The binder covers a patch of HypA, an archaeal nickel metallochaperone for hydrogenase maturation, formed by the start of the target chain, its first helix and the end of a later helix. Aromatic and aliphatic side chains lie here alongside polar and acidic ones.

Target sequence: MINESLIAYFIRKTLEKDGRIKSLSYLQNKIKEEFLEGISIPRLRKIIVKYRIGGLRIKTKKSERKILRVCPVCKHKLKLNTIQTLQGNIVVESFSCKNCGYKGFPDAWKVARYEILKE

Starting binder: LKKLKIILYRKLSNAKSAKELRRPYRKAIKILNKMIKKDKKNRKKLKKLKKKFKKTAKLAIDWLEEEKKRQQ

Computed backbone of the complex, before any changes:
């Protein structure tokens, strides 16, 4: 198994060079090319969070309408953000995770990709 | 070729300091050089692997030197 700190160092150098990592799949391939050994996406995500590598952005895509209570990324409880309509009704606008920064909407809650931006 | 790649890269990732990489690096380069001489059929692939291994070794050395600074 490849040393986590070495992987973290490589990710930082890649981000420094490229300014942005467009997806975890892209990063997974880069690591396999460099070290000739694969790493799982969940493991890679944990390393990025553990070593505080850049700014993780979680992009979502159009989905069947649903209000999530549990974060699909880290399984922590979601905070429901509500708004009041012009008719006075309270509706859920979005739901966010304080642990990993996931933010979803009732019609766009499926995770599409993860991006990493240089801070 | 796949098993050789795995063995070489594991040696790089297990080192605790840049000094500890010196001997495994030299051993790996000797193995690659012997194989390049012996296996004319895979010579281009082995030279490419050697070049890539040297690049990754430099990354590991830089990483270990930076880790040393962080601990001081």
């Amino acid at each position: 198994m490849i040393n986590e700190s070495l992987i973290a160092y490589f990710i930082r150098k890649t981000l420094e060079k490229d300014g942005r990592i467009k997806s975890l799949s892209y990063l997974q391939n880069k690591i396999k090319e460099e070290f000739l050994e694969g790493i799982s996406i969940p493991r890679l995500r944990k390393i990025i969070v553990k070593y505080r590598i850049g700014g993780l952005r979680i992009k979502t895509k159009k989905s069947e309408r649903k209000i999530l209570r549990v974060c699909p990324v880290c399984k922590h409880k979601l905070k429901l953000n509500t708004i009041q309509t012009l008719q006075g009704n309270i509706v859920v606008e979005s739901f966010s995770c304080k642990n990993c920064g996931y933010k979803g909407f009732p019609d766009a809650w499926k995770v599409a990709r993860y991006e990493i931006l240089k801070e | 070729l796949k098993k050789l790649k795995i063995i070489l890269y594991r040696k790089l990732s297990n080192a605790k300091s840049a000094k500890e990489l010196r001997r495994p690096y030299r051993k790996a380069i000797k193995i690659l050089n012997k194989m390049i001489k012996k296996d004319k059929k895979n010579r281009k692939k082995l030279k490419k692997l050697k070049k890539k291994f040297k690049k990754t070794a430099k990354l590991a050395i830089d990483w270990l030197e930076e880790e040393k600074k962080r601990q001081q």

From binder helix 1, Lys5, Tyr9 and Ser13 meet hydrophobic target residues, and Arg10 pairs with target Glu37. Binder helix 3 runs from target Glu33, Glu34 and Phe35 across to target Ser5 and Tyr9.

Every interface here is generated by a model, and every effect on binding is predicted from it rather than measured. Each step makes one or more swaps in the parent, the best binder so far.

## Step 1: Position 63

Problem: What does Trp63→Phe, in binder helix 3, do?

Solution: It gives a predicted loss. Tryptophan lies against target Asn3, Ser5, Leu6 and Tyr9 and hydrogen-bonds to Ser5. With phenylalanine, the model cannot place the binder reliably. The smaller ring and missing NH donor may both matter. Trp63 stays.

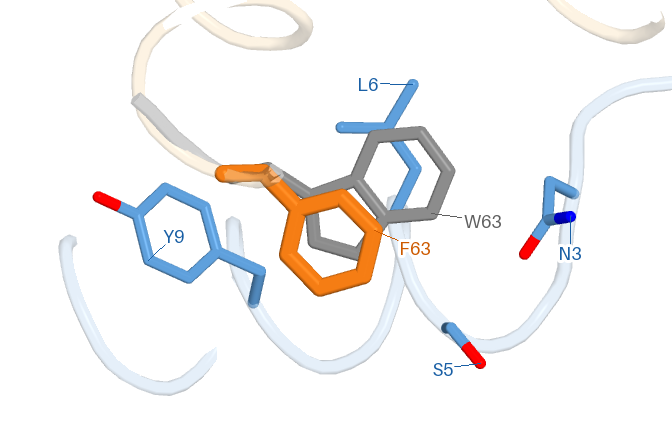
Trp63→Phe, with the old side chain gray, the new one orange, and target Asn3, Ser5, Leu6 and Tyr9 blue. Each close-up shows one of several predicted models, with close polar atoms joined by dashes; the text goes by what most predictions agree on, which may be fewer bonds.

## Step 2: Positions 63 and 66

Problem: How do Trp63→Val and Glu66→Trp fare together?

Solution: The variant is predicted to bind far worse and is dropped. No dependable arrangement replaces the contacts of Trp63, or that of Glu66 with target Tyr9. A tryptophan one turn along apparently cannot compensate, although the swaps' effects are not separated.

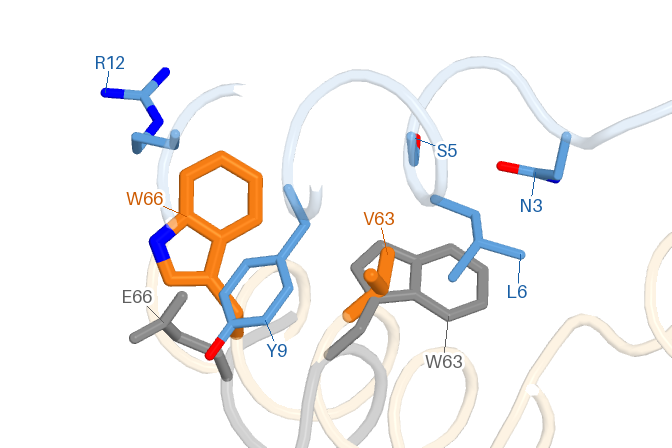
Trp63→Val and Glu66→Trp, with target Ser5, Leu6, Tyr9 and Arg12.

## Step 3: Position 14

Problem: What follows from Asn14→Arg in helix 1?

Solution: Predicted binding is about the same, so the parent stands. Asparagine has no lasting partner, and arginine only grazes target Met1. Meanwhile, binder Arg10 loses its salt bridge to target Glu37.

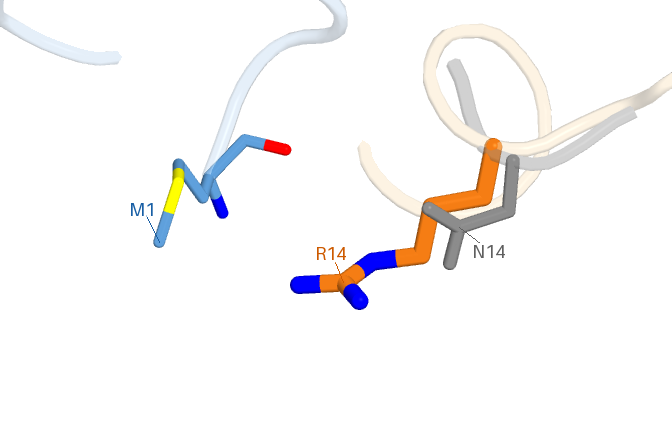
Asn14→Arg beside target Met1.

## Step 4: Position 13

Problem: How does Ser13→Thr, in helix 1, affect the complex?

Solution: It is predicted to stabilize the complex and is carried forward. Serine touches target Ile2, while threonine also reaches Leu6 and Phe35, probably because its extra methyl fills hydrophobic space. Elsewhere, binder Lys55 gains a salt bridge to target Glu34, while binder Arg10 and Asp62 let go of target Glu37 and Tyr9, respectively.

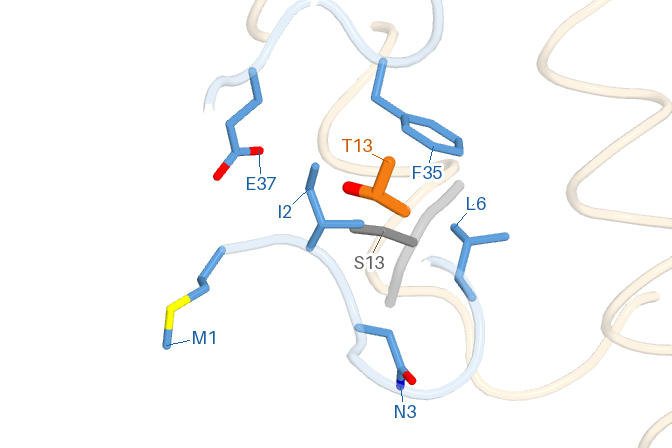
Ser13→Thr among target Ile2, Asn3, Leu6 and Phe35.

## Step 5: Position 59

Problem: What is the effect of Leu59→Met in helix 3?

Solution: The swap is computed to be unfavorable, and leucine stays. Both side chains meet target Tyr9, Phe10, Glu34 and Phe35, so their contacts do not explain the difference. The bridge from binder Lys55 to target Glu34 disappears, and flexible methionine may cost more to hold still.

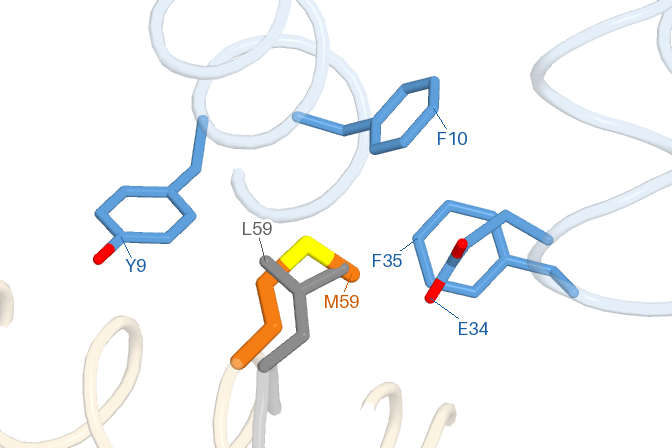
Leu59→Met with target Tyr9, Phe10, Glu34 and Phe35.

## Step 6: Positions 52 and 56

Problem: What happens when helix 3 takes Lys52→Glu and Thr56→Pro?

Solution: There is a large predicted loss, and neither is kept. In the parent, Lys52 hydrogen-bonds to the backbone of target Glu33, while Thr56 bonds to the backbone and side chain of target Glu34 and rests on Phe35. The variant has no reliable placement. Proline lacks the hydroxyl and may distort the helix, and glutamate may repel this acidic patch.

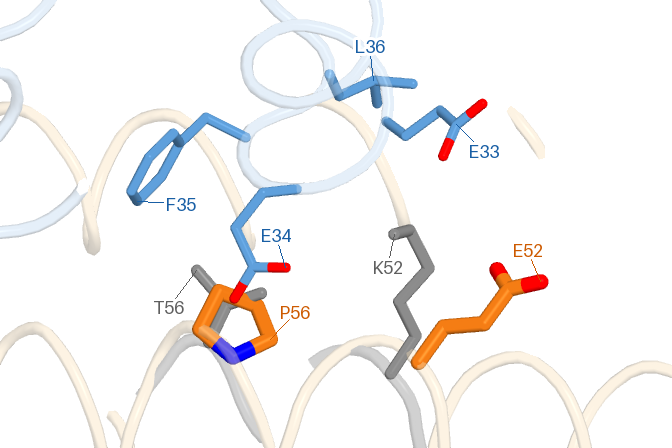
Lys52→Glu and Thr56→Pro, with target Glu33, Glu34, Phe35 and Leu36.

## Step 7: Positions 13 and 56

Problem: How does the binder respond to Thr13→Phe with Thr56→Tyr?

Solution: By the model, it is far less likely to bind, so both threonines remain. Each touches target Phe35, and Thr56 also hydrogen-bonds to target Glu34. The variant's position on the target is uncertain, but either ring could be too bulky for a threonine's space.

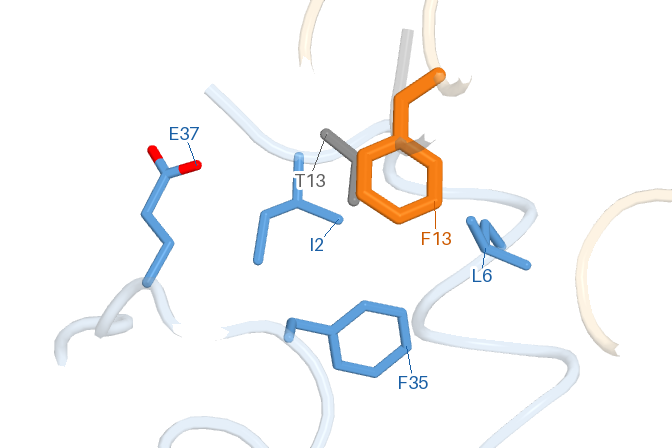
Thr13→Phe with target Ile2, Leu6, Phe35 and Glu37.

## Step 8: Position 9

Problem: What does Tyr9→Phe do in binder helix 1?

Solution: It is computed to be roughly neutral and is not adopted. Either ring lies on target Phe35 and Leu36, suggesting that the hydroxyl adds little. Binder Lys52 gains packing, a backbone hydrogen bond and a salt bridge with target Glu34, without a net predicted benefit.

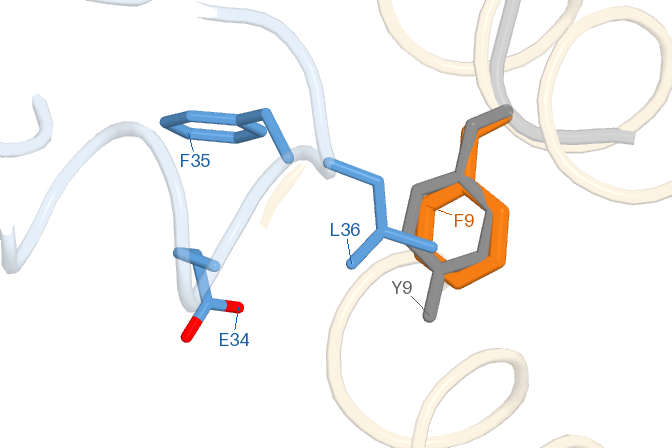
Binder Tyr9→Phe beside target Glu34, Phe35 and Leu36.

## Step 9: Positions 11 and 13

Problem: What comes of pairing Lys11→Leu with Thr13→Ser in helix 1?

Solution: The pair is predicted to destabilize the complex and is discarded. Neither residue at position 11 steadily engages the target. Serine hydrogen-bonds to the backbone of target Asn3 but gives up threonine's packing against Ile2, Leu6 and Phe35. Step 4 makes that the likelier cause, even though binder Asp62 regains target Tyr9.

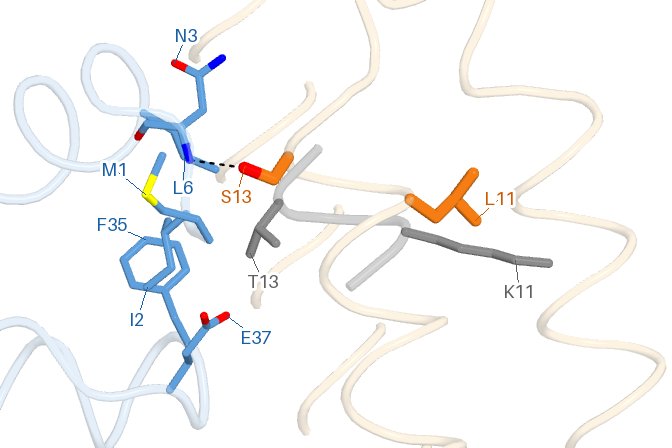
Lys11→Leu and Thr13→Ser, with target Ile2, Asn3, Leu6 and Phe35.

## Step 10: Positions 13 and 63

Problem: How does a binder with Thr13→Ile and Trp63→Tyr compare with the parent?

Solution: It is predicted to bind worse, and the parent stays. Isoleucine retains target Phe35 but misses Ile2 and Leu6. Tyrosine still hydrogen-bonds to target Ser5 and covers Leu6 and Tyr9, but loses Asn3. Binder Glu66 gains a hydrogen bond to target Tyr9 as binder Glu67 loses one to target Ser5. A poorer fit at either swapped site could be responsible.

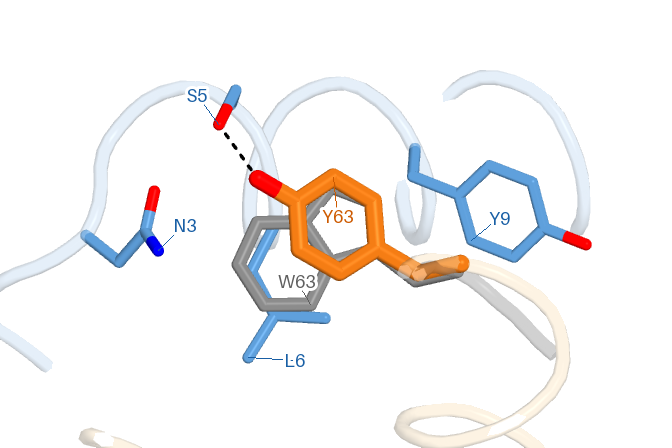
Trp63→Tyr with target Asn3, Ser5, Leu6 and Tyr9.

## Step 11: Position 55

Problem: What results from Lys55→Asn in helix 3?

Solution: Predicted binding hardly changes, and lysine is retained. Its salt bridge to target Glu34 gives way to a glancing contact. The bridge seems to be worth little, as is common when water competes for the charges.

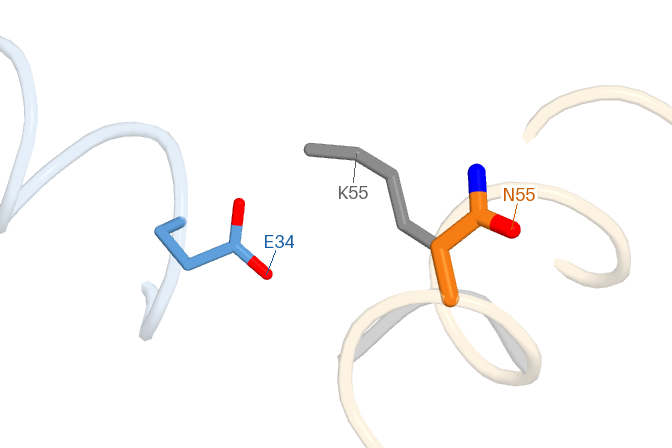
Lys55→Asn beside target Glu34.

## Step 12: Position 59

Problem: How does Leu59→Phe fare?

Solution: It brings a predicted gain and joins the parent. Phenylalanine keeps target Tyr9, Phe10 and Phe35, leaves Glu34, and adds Leu6 and Lys13. Its broad ring plausibly fits this aromatic cluster more fully. Binder Thr13 and Trp63 gain hydrogen bonds to the backbones of target Asn3 and Ser5, respectively, while the binder's Lys55 bridge is lost.

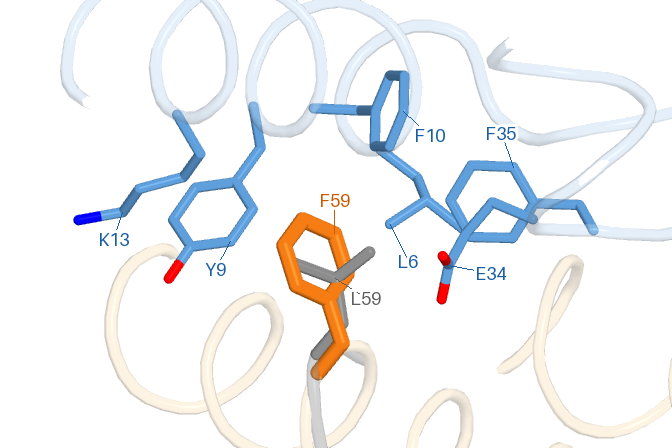
Leu59→Phe among target Leu6, Tyr9, Phe10, Lys13 and Phe35.

## Step 13: Position 59

Problem: What does Phe59→Ile do?

Solution: The model makes this variant less likely to bind, so phenylalanine stays. Isoleucine touches target Tyr9, Glu34 and Phe35 but no longer Leu6, Phe10 or Lys13, and binder Lys52 leaves target Leu36. New salt bridges, from binder Lys55 and Glu66 to target Glu34 and Lys13, apparently cannot repay the lost packing.

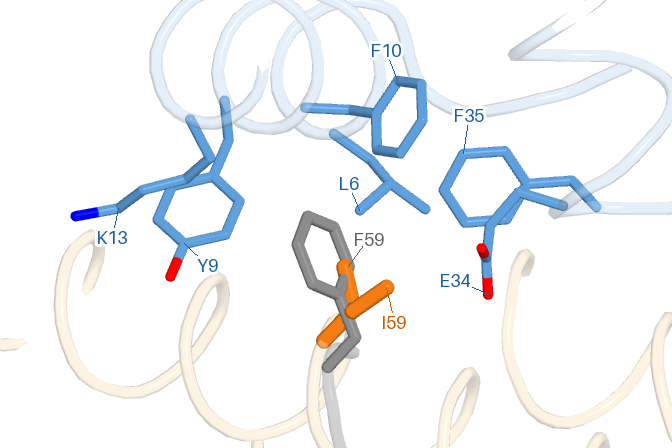
Phe59→Ile among target Leu6, Tyr9, Phe10, Lys13 and Phe35.

## Step 14: Position 63

Problem: With Phe59 in the parent, what is the effect of Trp63→Phe?

Solution: It is again computed to be unfavorable and is rejected. Phenylalanine sits against target Ser5, Leu6 and Tyr9 but loses Asn3 and the hydrogen bonding to Ser5. Binder Glu66 gains a hydrogen bond to target Tyr9, yet tryptophan's reach and polar NH seem to count for more.

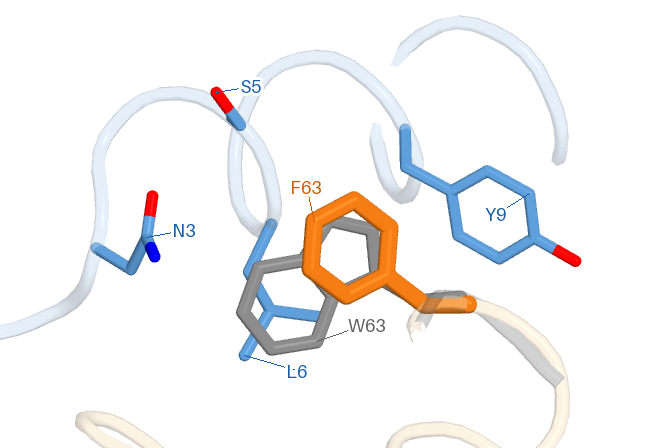
Trp63→Phe with target Asn3, Ser5, Leu6 and Tyr9.

## Step 15: Positions 14 and 52

Problem: What happens with Asn14→Arg and Lys52→Arg together?

Solution: The design is predicted to bind better and becomes the parent. Where asparagine brushes target Met1 and Asn3, Arg14 lies along Met1 and forms a salt bridge with target Glu37. Arg52 only skims target Glu33 and Leu36, giving up lysine's hydrogen bond and packing there. The contacts point toward Arg14, but that swap alone is neutral in the earlier parent of step 3, so neither can take sole credit.

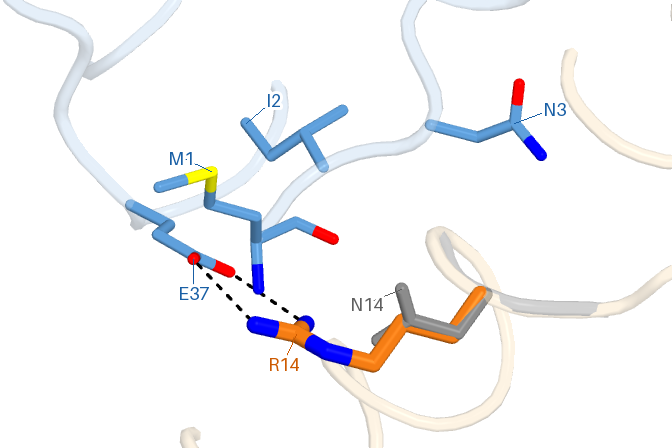
Asn14→Arg with target Met1, Ile2, Asn3 and Glu37.

## Step 16: Position 62

Problem: How does Asp62→Glu, in helix 3, affect the design?

Solution: There is no clear predicted gain or loss, and aspartate remains. Both acids make only faint contact with target Tyr9, so the extra length seems to find no use.

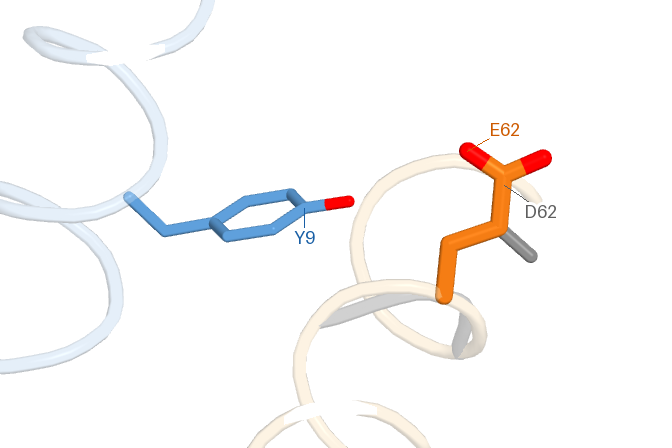
Asp62→Glu beside target Tyr9.

## Step 17: Position 14

Problem: What follows from Arg14→Ile?

Solution: It is predicted to destabilize the complex greatly, and arginine stays. Short, uncharged isoleucine loses the salt bridge to target Glu37 and scarcely reaches Met1. In this parent, arginine's length and charge appear important.

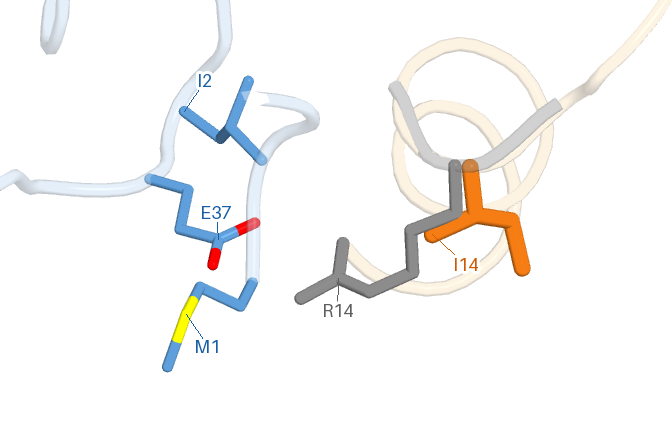
Arg14→Ile with target Met1, Ile2 and Glu37.

## Step 18: Position 59

Problem: What comes of Phe59→Lys?

Solution: The predicted loss is large, and phenylalanine is kept. Its ring nestles among target Leu6, Tyr9, Phe10, Lys13 and Phe35, whereas the lysine variant yields no trustworthy arrangement. Burying a positive charge in this hydrophobic patch, near target Lys13, is probably costly.

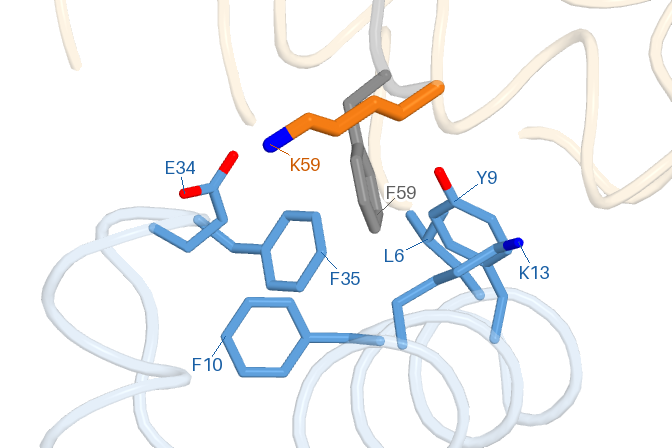
Phe59→Lys with target Leu6, Tyr9, Phe10, Lys13 and Phe35.

## What the target wants

The best design carries Ser13→Thr, Asn14→Arg, Lys52→Arg and Leu59→Phe. It is predicted to bind far better than the start, with a confidently modelled interface.

Final binder: LKKLKIILYRKLTRAKSAKELRRPYRKAIKILNKMIKKDKKNRKKLKKLKKRFKKTAKFAIDWLEEEKKRQQ

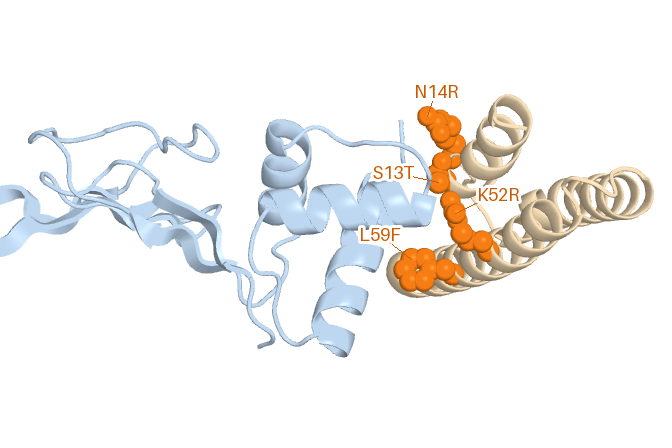
The final complex, with the target pale blue, the binder pale orange and side chains that differ from the start as orange spheres.

On binder helix 3, the predictions favor phenylalanine at 59, within the target's aromatic cluster, and tryptophan at 63, covering the target's first helix and hydrogen-bonding to its Ser5. Binder Thr56 supplies hydrogen bonds to target Glu34, though it is never swapped alone.

On helix 1, they favor compact threonine at 13, against target Ile2, Leu6 and Phe35, and, in the final setting, arginine at 14, spanning target Met1 and Glu37. Either tyrosine or phenylalanine serves at binder position 9, over target Phe35 and Leu36.

The swaps at binder positions 55 and 62 make little computed difference. The predictions disfavor aliphatic side chains or lysine at 59, smaller residues at 63 and isoleucine at 14, as well as aromatic rings at 13 and 56 together, or glutamate at 52 combined with proline at 56.